# Designing a minibinder for a DUF3841 protein

The target is a DUF3841 domain-containing protein from Peptacetobacter sp. Its binding site is largely helical, mixing aromatic and other nonpolar side chains with lysines and flanking loops.

Target sequence: MDNKNNKIVVYTLQTEKVVDKINKEGICFSKEEYVNKKYGESSKIFTTVYSWFAKELNKYVKKPEKAEYPYWVFKDLYNIENSNLDKILKLEIPLDEVVLFDVRDWNRIMCLKYLGESKEDEEVFKNKINQYGVLENKVVLTDFYPDLKKEIMMSWKNLFRNLDILKNGKDVTINGIQGAVWNIKKEWIID

Starting binder, 64 residues: SDEDEEELRDMLDLYSELVRDVLKKNPDMSDEEKEDLLRLIVNFFRYAPGYERFAKTIRDLLFS

Folding the sequences together gives this model.
């Protein structure tokens, strides 16, 4: 990834509604309402993780008043799921408006798993969970194990451990780069 | 690897349960609504080991 001129090229899949709003208004924001209202309690995985991430993202990129949840962006278009309603947008985004992370770390968070500093750290935590006789993903979704829940969610801050390296464009060993932005602006669209 | 298969199993267990719950509570979901949910779930696992198998399984649950 070449980040010359303090910008990065990424891709995102968005609905025609989002694209139309960008074209009409010059900007579009992601809203919590669409996720929460559509699936209610069944969407607790998404609302739990997204609320946590929005708080963390605000530490790196100030949240605009109109934004609630971020949009997700990707360095490469690998494994795109086809949809009749999706549009692929190629964006050139200022580096100070995006955070970047290893998609494998994100996958662990989306499975509500502990994100350790190393594989050894993760194995130690896995053994601890096994001693409690609980399923790891049930820890975060309930309130029955508040200390373990705090420990898991505190570990998710490790998601940002590669941010500086990824913004410099030097680390080609990370296979799969995802990012987050608060909005999508019309001037960012380059195809 | 055994680690990759464990991760795929964890992803499938968690999100298959979610899909079944949504379908049970929303028996009249349109195809468009099912595609929206599919997109919501699978886009977060784009680079996961076994992504193709994960995505196919979730689609099959939604549309069968």
């Amino acid at each position: 990834m070449d980040n010359k001129n303090n910008k990065i090229v990424v891709y995102t899949l968005q609905t025609e509604k989002v694209v139309d709003k960008i074209n009409k208004e010059g900007i579009c924001f992601s809203k919590e309402e669409y996720v929460n209202k559509k699936y209610g309690e069944s969407s607790k995985i998404f609302t739990t993780v997204y609320s946590w991430f929005a708080k963390e993202l605000n530490k790196y990129v100030k949240k605009p008043e109109k934004a609630e949840y971020p949009y997700w962006v990707f360095k490469d278009l690998y494994n795109i799921e086809n949809s009749n309603l999706d549009k692929i947008l190629k964006l050139e985004i200022p580096l100070d408006e995006v955070v970047l992370f290893d998609v494998r770390d994100w996958n662990r968070i989306m499975c509500l798993k502990y994100l350790g500093e190393s594989k050894e750290d993760e194995e130690v935590f896995k053994n601890k969970i096994n001693q409690y006789g609980v399923l790891e993903n049930k820890v975060v979704l309930t309130d029955f194990y508040p200390d373990l829940k705090k420990e898991i969610m505190m570990s998710w801050k490790n998601l940002f451990r590669n941010l500086d390296i990824l913004k410099n464009g030097k680390d080609v060993t990370i296979n799969g780069i995802q990012g987050a932005v608060w909005n999508i602006k019309k001037e960012w669209i380059i195809d | 690897s055994d680690e990759d298969e464990e991760e795929l199993r964890d992803m499938l267990d968690l999100y298959s349960e979610l899909v079944r719950d949504v379908l049970k509570k929303n028996p009249d979901m349109s195809d468009e609504e099912k595609e929206d949910l599919l997109r919501l779930i699978v886009n977060f696992f784009r680079y996961a080991p076994g992504y193709e198998r994960f995505a196919k399984t979730i689609r099959d649950l939604l549309f069968s």

All structures here are predicted, and every verdict on binding is computed from them rather than measured. Each step mutates the reference, meaning the best design so far.

## Step 1: L38F

Problem: Is L38F worth making in the binder?

Solution: Not for binding; no change is expected. Neither leucine nor phenylalanine at this helix 2 position keeps steady contact with the target. The starting design remains the reference.

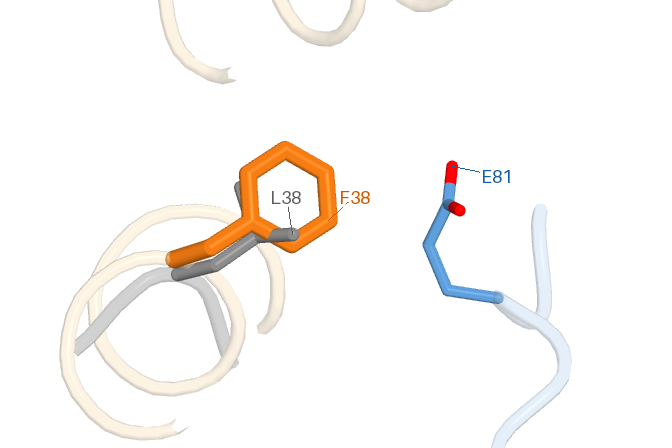
L38F near target E81, with the old side chain gray, the new one orange and target residues blue. The close-ups each come from a single predicted structure, whose polar contacts are dashed; the discussion ignores those that don't recur across predictions.

## Step 2: E32D

Problem: Is binding diminished in the E32D variant?

Solution: No, it is predicted to be undiminished. The mutation shortens an acidic side chain in helix 2 that has no lasting target contact before or after. The reference stays.

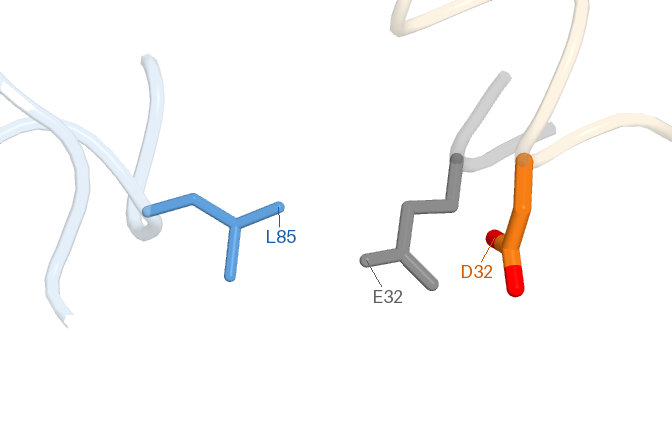
E32D near target L85.

## Step 3: F44Y

Problem: Does F44Y raise, lower or preserve binding?

Solution: It preserves predicted binding. Binder F44, in helix 2, rests against target F46, Y50 and M110. Tyrosine keeps these, reaches W72 and hydrogen-bonds to Y50. The cost of burying its hydroxyl may offset that bond. The mutation is dropped.

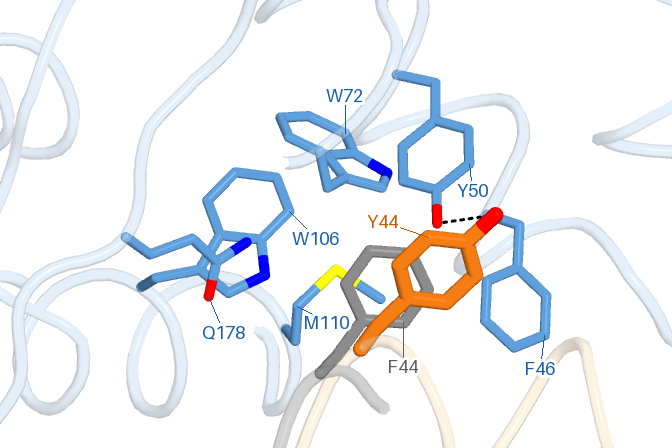
F44Y among target F46, Y50, W72, W106 and M110.

## Step 4: P49W

Problem: Would P49W be worthwhile?

Solution: Not for binding, which is expected to hold level. The loop proline touches target R104, while tryptophan finds no steady partner, suggesting that this contact matters little. The reference is unchanged.

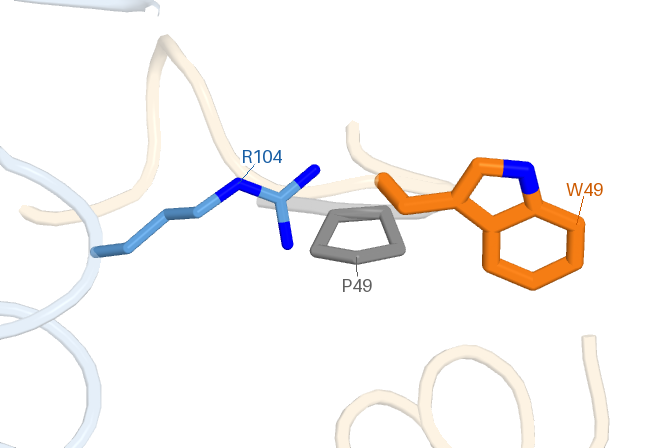
P49W beside target R104.

## Step 5: L18V

Problem: Does L18V diminish binding?

Solution: No, the prediction is about the same. Binder L18, in helix 1, lies against target S42, I45 and F46; the shorter valine only grazes S42 and I45. Binder I41 now meets target F46, perhaps compensating. Leucine stays.

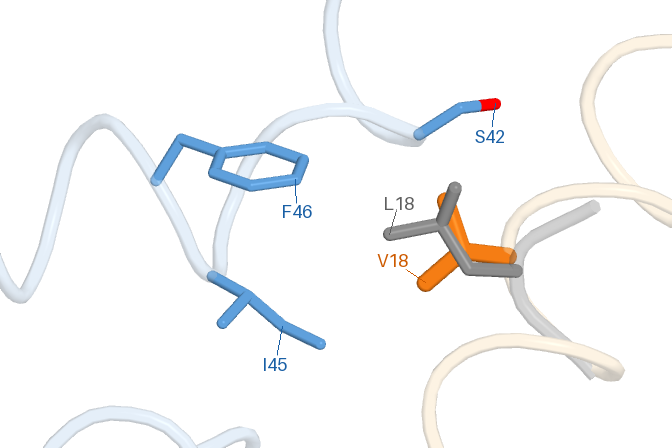
L18V beside target S42, I45 and F46.

## Step 6: L38F and Y47L

Problem: Do L38F and Y47L together raise, lower or preserve binding?

Solution: They raise predicted binding. Binder F38 again has no steady partner. In the loop, Y47 touches target Y78 and V103 and hydrogen-bonds to the D76 backbone; leucine instead nestles among target F74, V103, G176 and I177.

Since L38F alone is neutral, Y47L is the likelier cause, perhaps by fitting this largely nonpolar patch better. The double mutant becomes the reference.

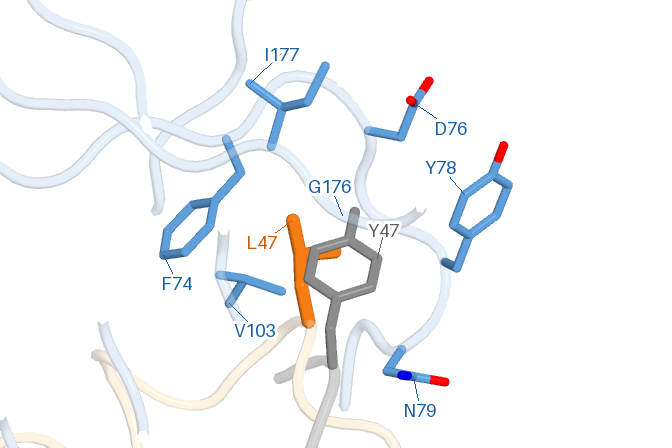
Y47L among target F74, D76, Y78, V103, G176 and I177.

## Step 7: R46E and Y51I

Problem: Is R46E with Y51I worth adopting?

Solution: Probably not; binding is predicted to fall. Binder R46, in the loop, touches target L13 and F74, whereas glutamate keeps only F74. In helix 3, isoleucine loses the tyrosine's contact with target N79. Either loss could matter, and both mutations are dropped.

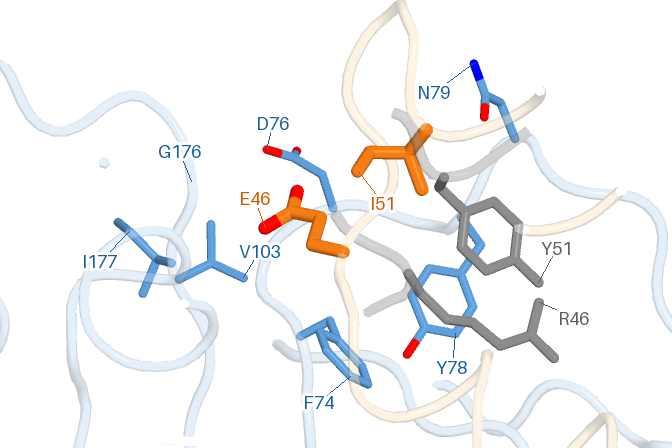
R46E and Y51I near target F74, Y78 and N79.

## Step 8: L47K and P49V

Problem: Is binding diminished by L47K with P49V?

Solution: Yes, in the prediction. Lysine leaves target F74, G176 and I177 for the contacts that tyrosine makes at this position: Y78, V103 and the D76 backbone. Valine loses the proline's contact with target R104. Poorer loop packing is a plausible cause, though the mutations' effects cannot be separated. The reference stands.

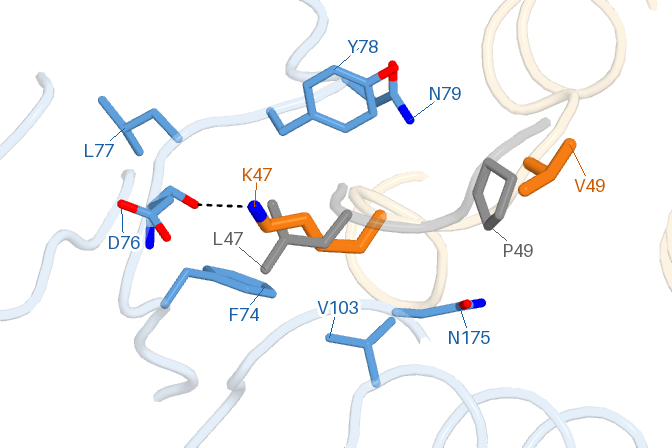
L47K and P49V near target F74, D76, Y78 and V103.

## Step 9: Y15L and L40I

Problem: Does Y15L with L40I raise, lower or preserve binding?

Solution: It lowers predicted binding sharply. Binder Y15, in helix 1, contacts target I45, F46 and M110 and hydrogen-bonds to the M110 backbone. Leucine, lacking the ring and hydroxyl, retains only F46. In helix 2, L40I trades target V35, Y39 and F46 for Y34.

Together they appear to disrupt the hydrophobic core of the interface, with each one's share unknown. Neither is kept.

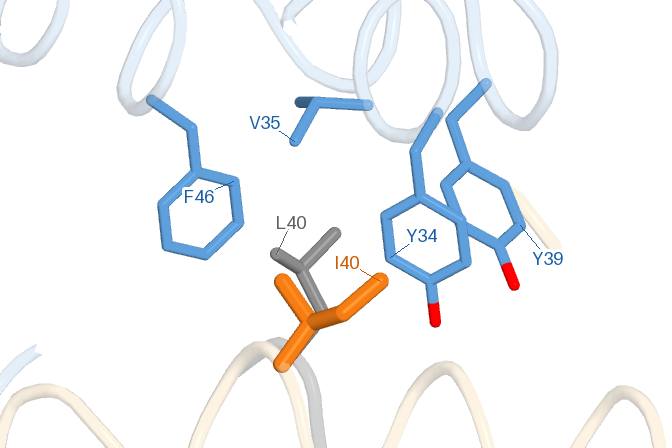
L40I near target Y34, V35, Y39 and F46.

## Step 10: L18Q

Problem: Would L18Q pay off?

Solution: Probably not; weaker binding is expected. Glutamine keeps the leucine's contacts with target S42 and F46, touches I45 and hydrogen-bonds to the S42 backbone. Given that valine is tolerated, a polar amide may be costly beside these nonpolar residues. Several salt bridges elsewhere also disappear. The reference keeps leucine.

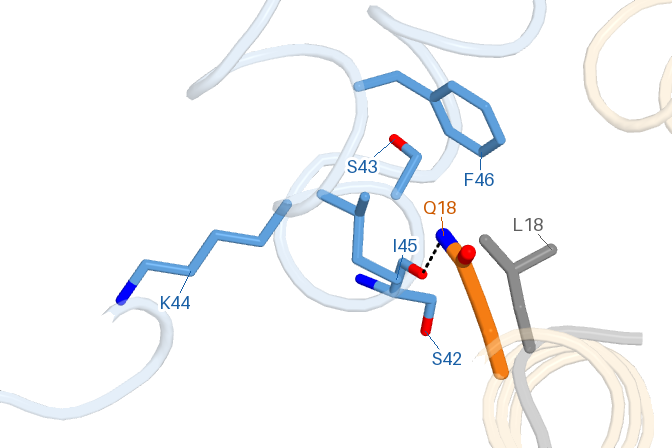
L18Q beside target S42, I45 and F46.

## Step 11: E6W and D21Y

Problem: Do E6W and D21Y diminish binding?

Solution: Yes, modelled binding declines. In helix 1, tryptophan gives up the salt bridges from binder E6 to target K113 and K126 and gains no steady contact. Tyrosine replaces the D21 hydrogen bond to target S42 with simple packing. These spots seem to suit acidic side chains, although the mutations are only tested together. Both are discarded.

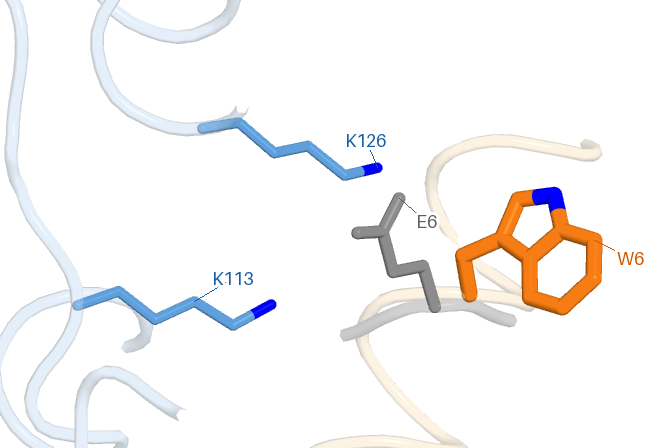
E6W near target K113 and K126.

## Step 12: F44H

Problem: Does F44H raise, lower or preserve binding?

Solution: It raises predicted binding by a large margin. In the reference, binder F44 sits against target F46, W106 and M110. Histidine leaves F46, packs among Y50, W72, W106 and M110, and hydrogen-bonds to Y50 and W106.

Tyrosine's bond to Y50 brings no gain in step 3, so the advantage may lie in a compact ring whose nitrogens can satisfy both partners. This variant becomes the reference.

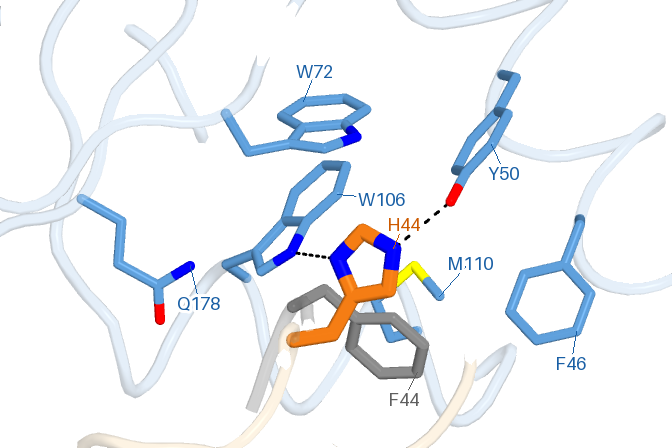
F44H among target F46, Y50, W72, W106 and M110.

## Step 13: D4E and L47R

Problem: Is D4E with L47R worth making?

Solution: Not for binding; little change is expected. In helix 1, D4E loses a salt bridge to target R104. Arginine gives up target F74 and Q178 but keeps Y78, V103 and G176, adding a salt bridge to D76 and hydrogen bonds to N175. Gains and losses may cancel, so position 47 apparently can hold a charge when partners are in reach. The reference stays.

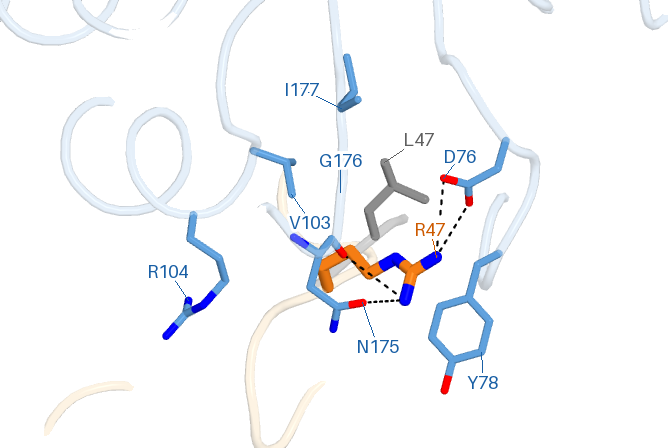
L47R near target D76, Y78, V103, N175 and G176.

## Step 14: E7I and R46P

Problem: Is binding diminished with E7I and R46P?

Solution: Yes, it is predicted to weaken. Binder E7, in helix 1, forms a salt bridge with target R104 and a hydrogen bond with N107; isoleucine merely touches R108. Proline, which has no backbone NH, loses the backbone hydrogen bond to target N79 and shifts from L13 to F74. Binder H44 also loses its bond to target W106. Any of these could contribute, and the pair is dropped.

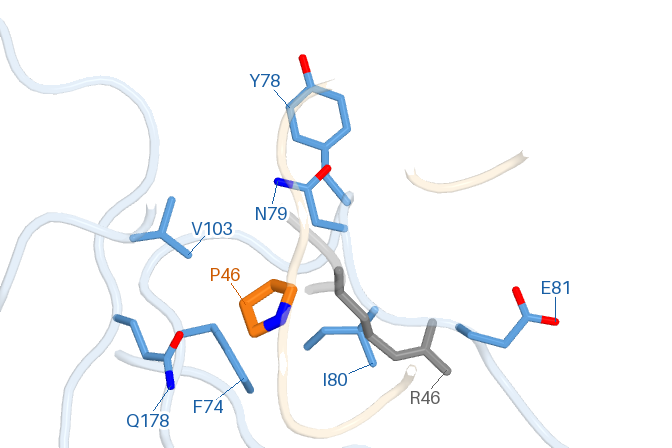
R46P near target F74, Y78 and N79.

## Step 15: M11L

Problem: Does M11L raise, lower or preserve binding?

Solution: It lowers predicted binding. Both side chains touch target C111 from helix 1, so the direct contact does not explain the result. Branched leucine may nudge the helix, since binder E6 loses target K113 and binder E7 loses target N107. Methionine stays.

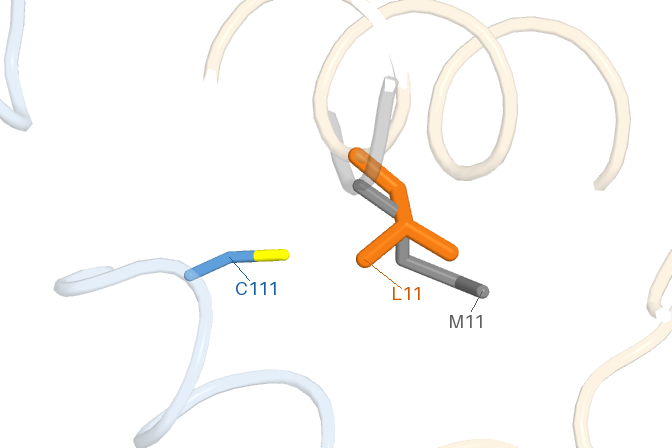
M11L beside target C111.

## The resulting design

The overall best comes from step 12 and carries L38F, F44H and Y47L. Its modelled interface is confident, and its predicted binding is far better than the starting design's.

Final sequence: SDEDEEELRDMLDLYSELVRDVLKKNPDMSDEEKEDLFRLIVNHFRLAPGYERFAKTIRDLLFS

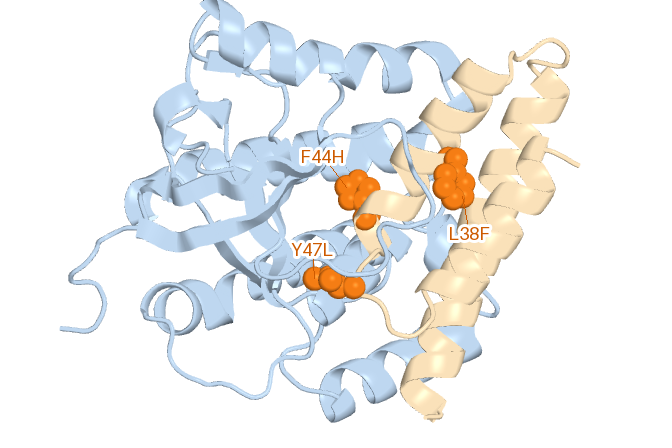
The final complex, with the target pale blue, the binder pale orange and the mutated side chains as orange spheres.

## What this target wants

The predictions most clearly favor histidine at binder position 44, bonded to target Y50 and W106. Around it, they favor keeping binder Y15 and L40 against target F46, methionine at 11 and a nonpolar residue at 18. Leucine at 47 suits the patch around target F74 and V103, though arginine appears workable.

They also favor acidic residues at binder 6 and 7, facing target K113, K126 and R104, and keeping D21, R46 and Y51, although this evidence comes from paired mutations. Binder positions 32, 38 and 49 tolerate the single changes tried.

The predictions argue against glutamine at 18, leucine at 11, trading charged partnerships for bulk and, above all, combining Y15L with L40I.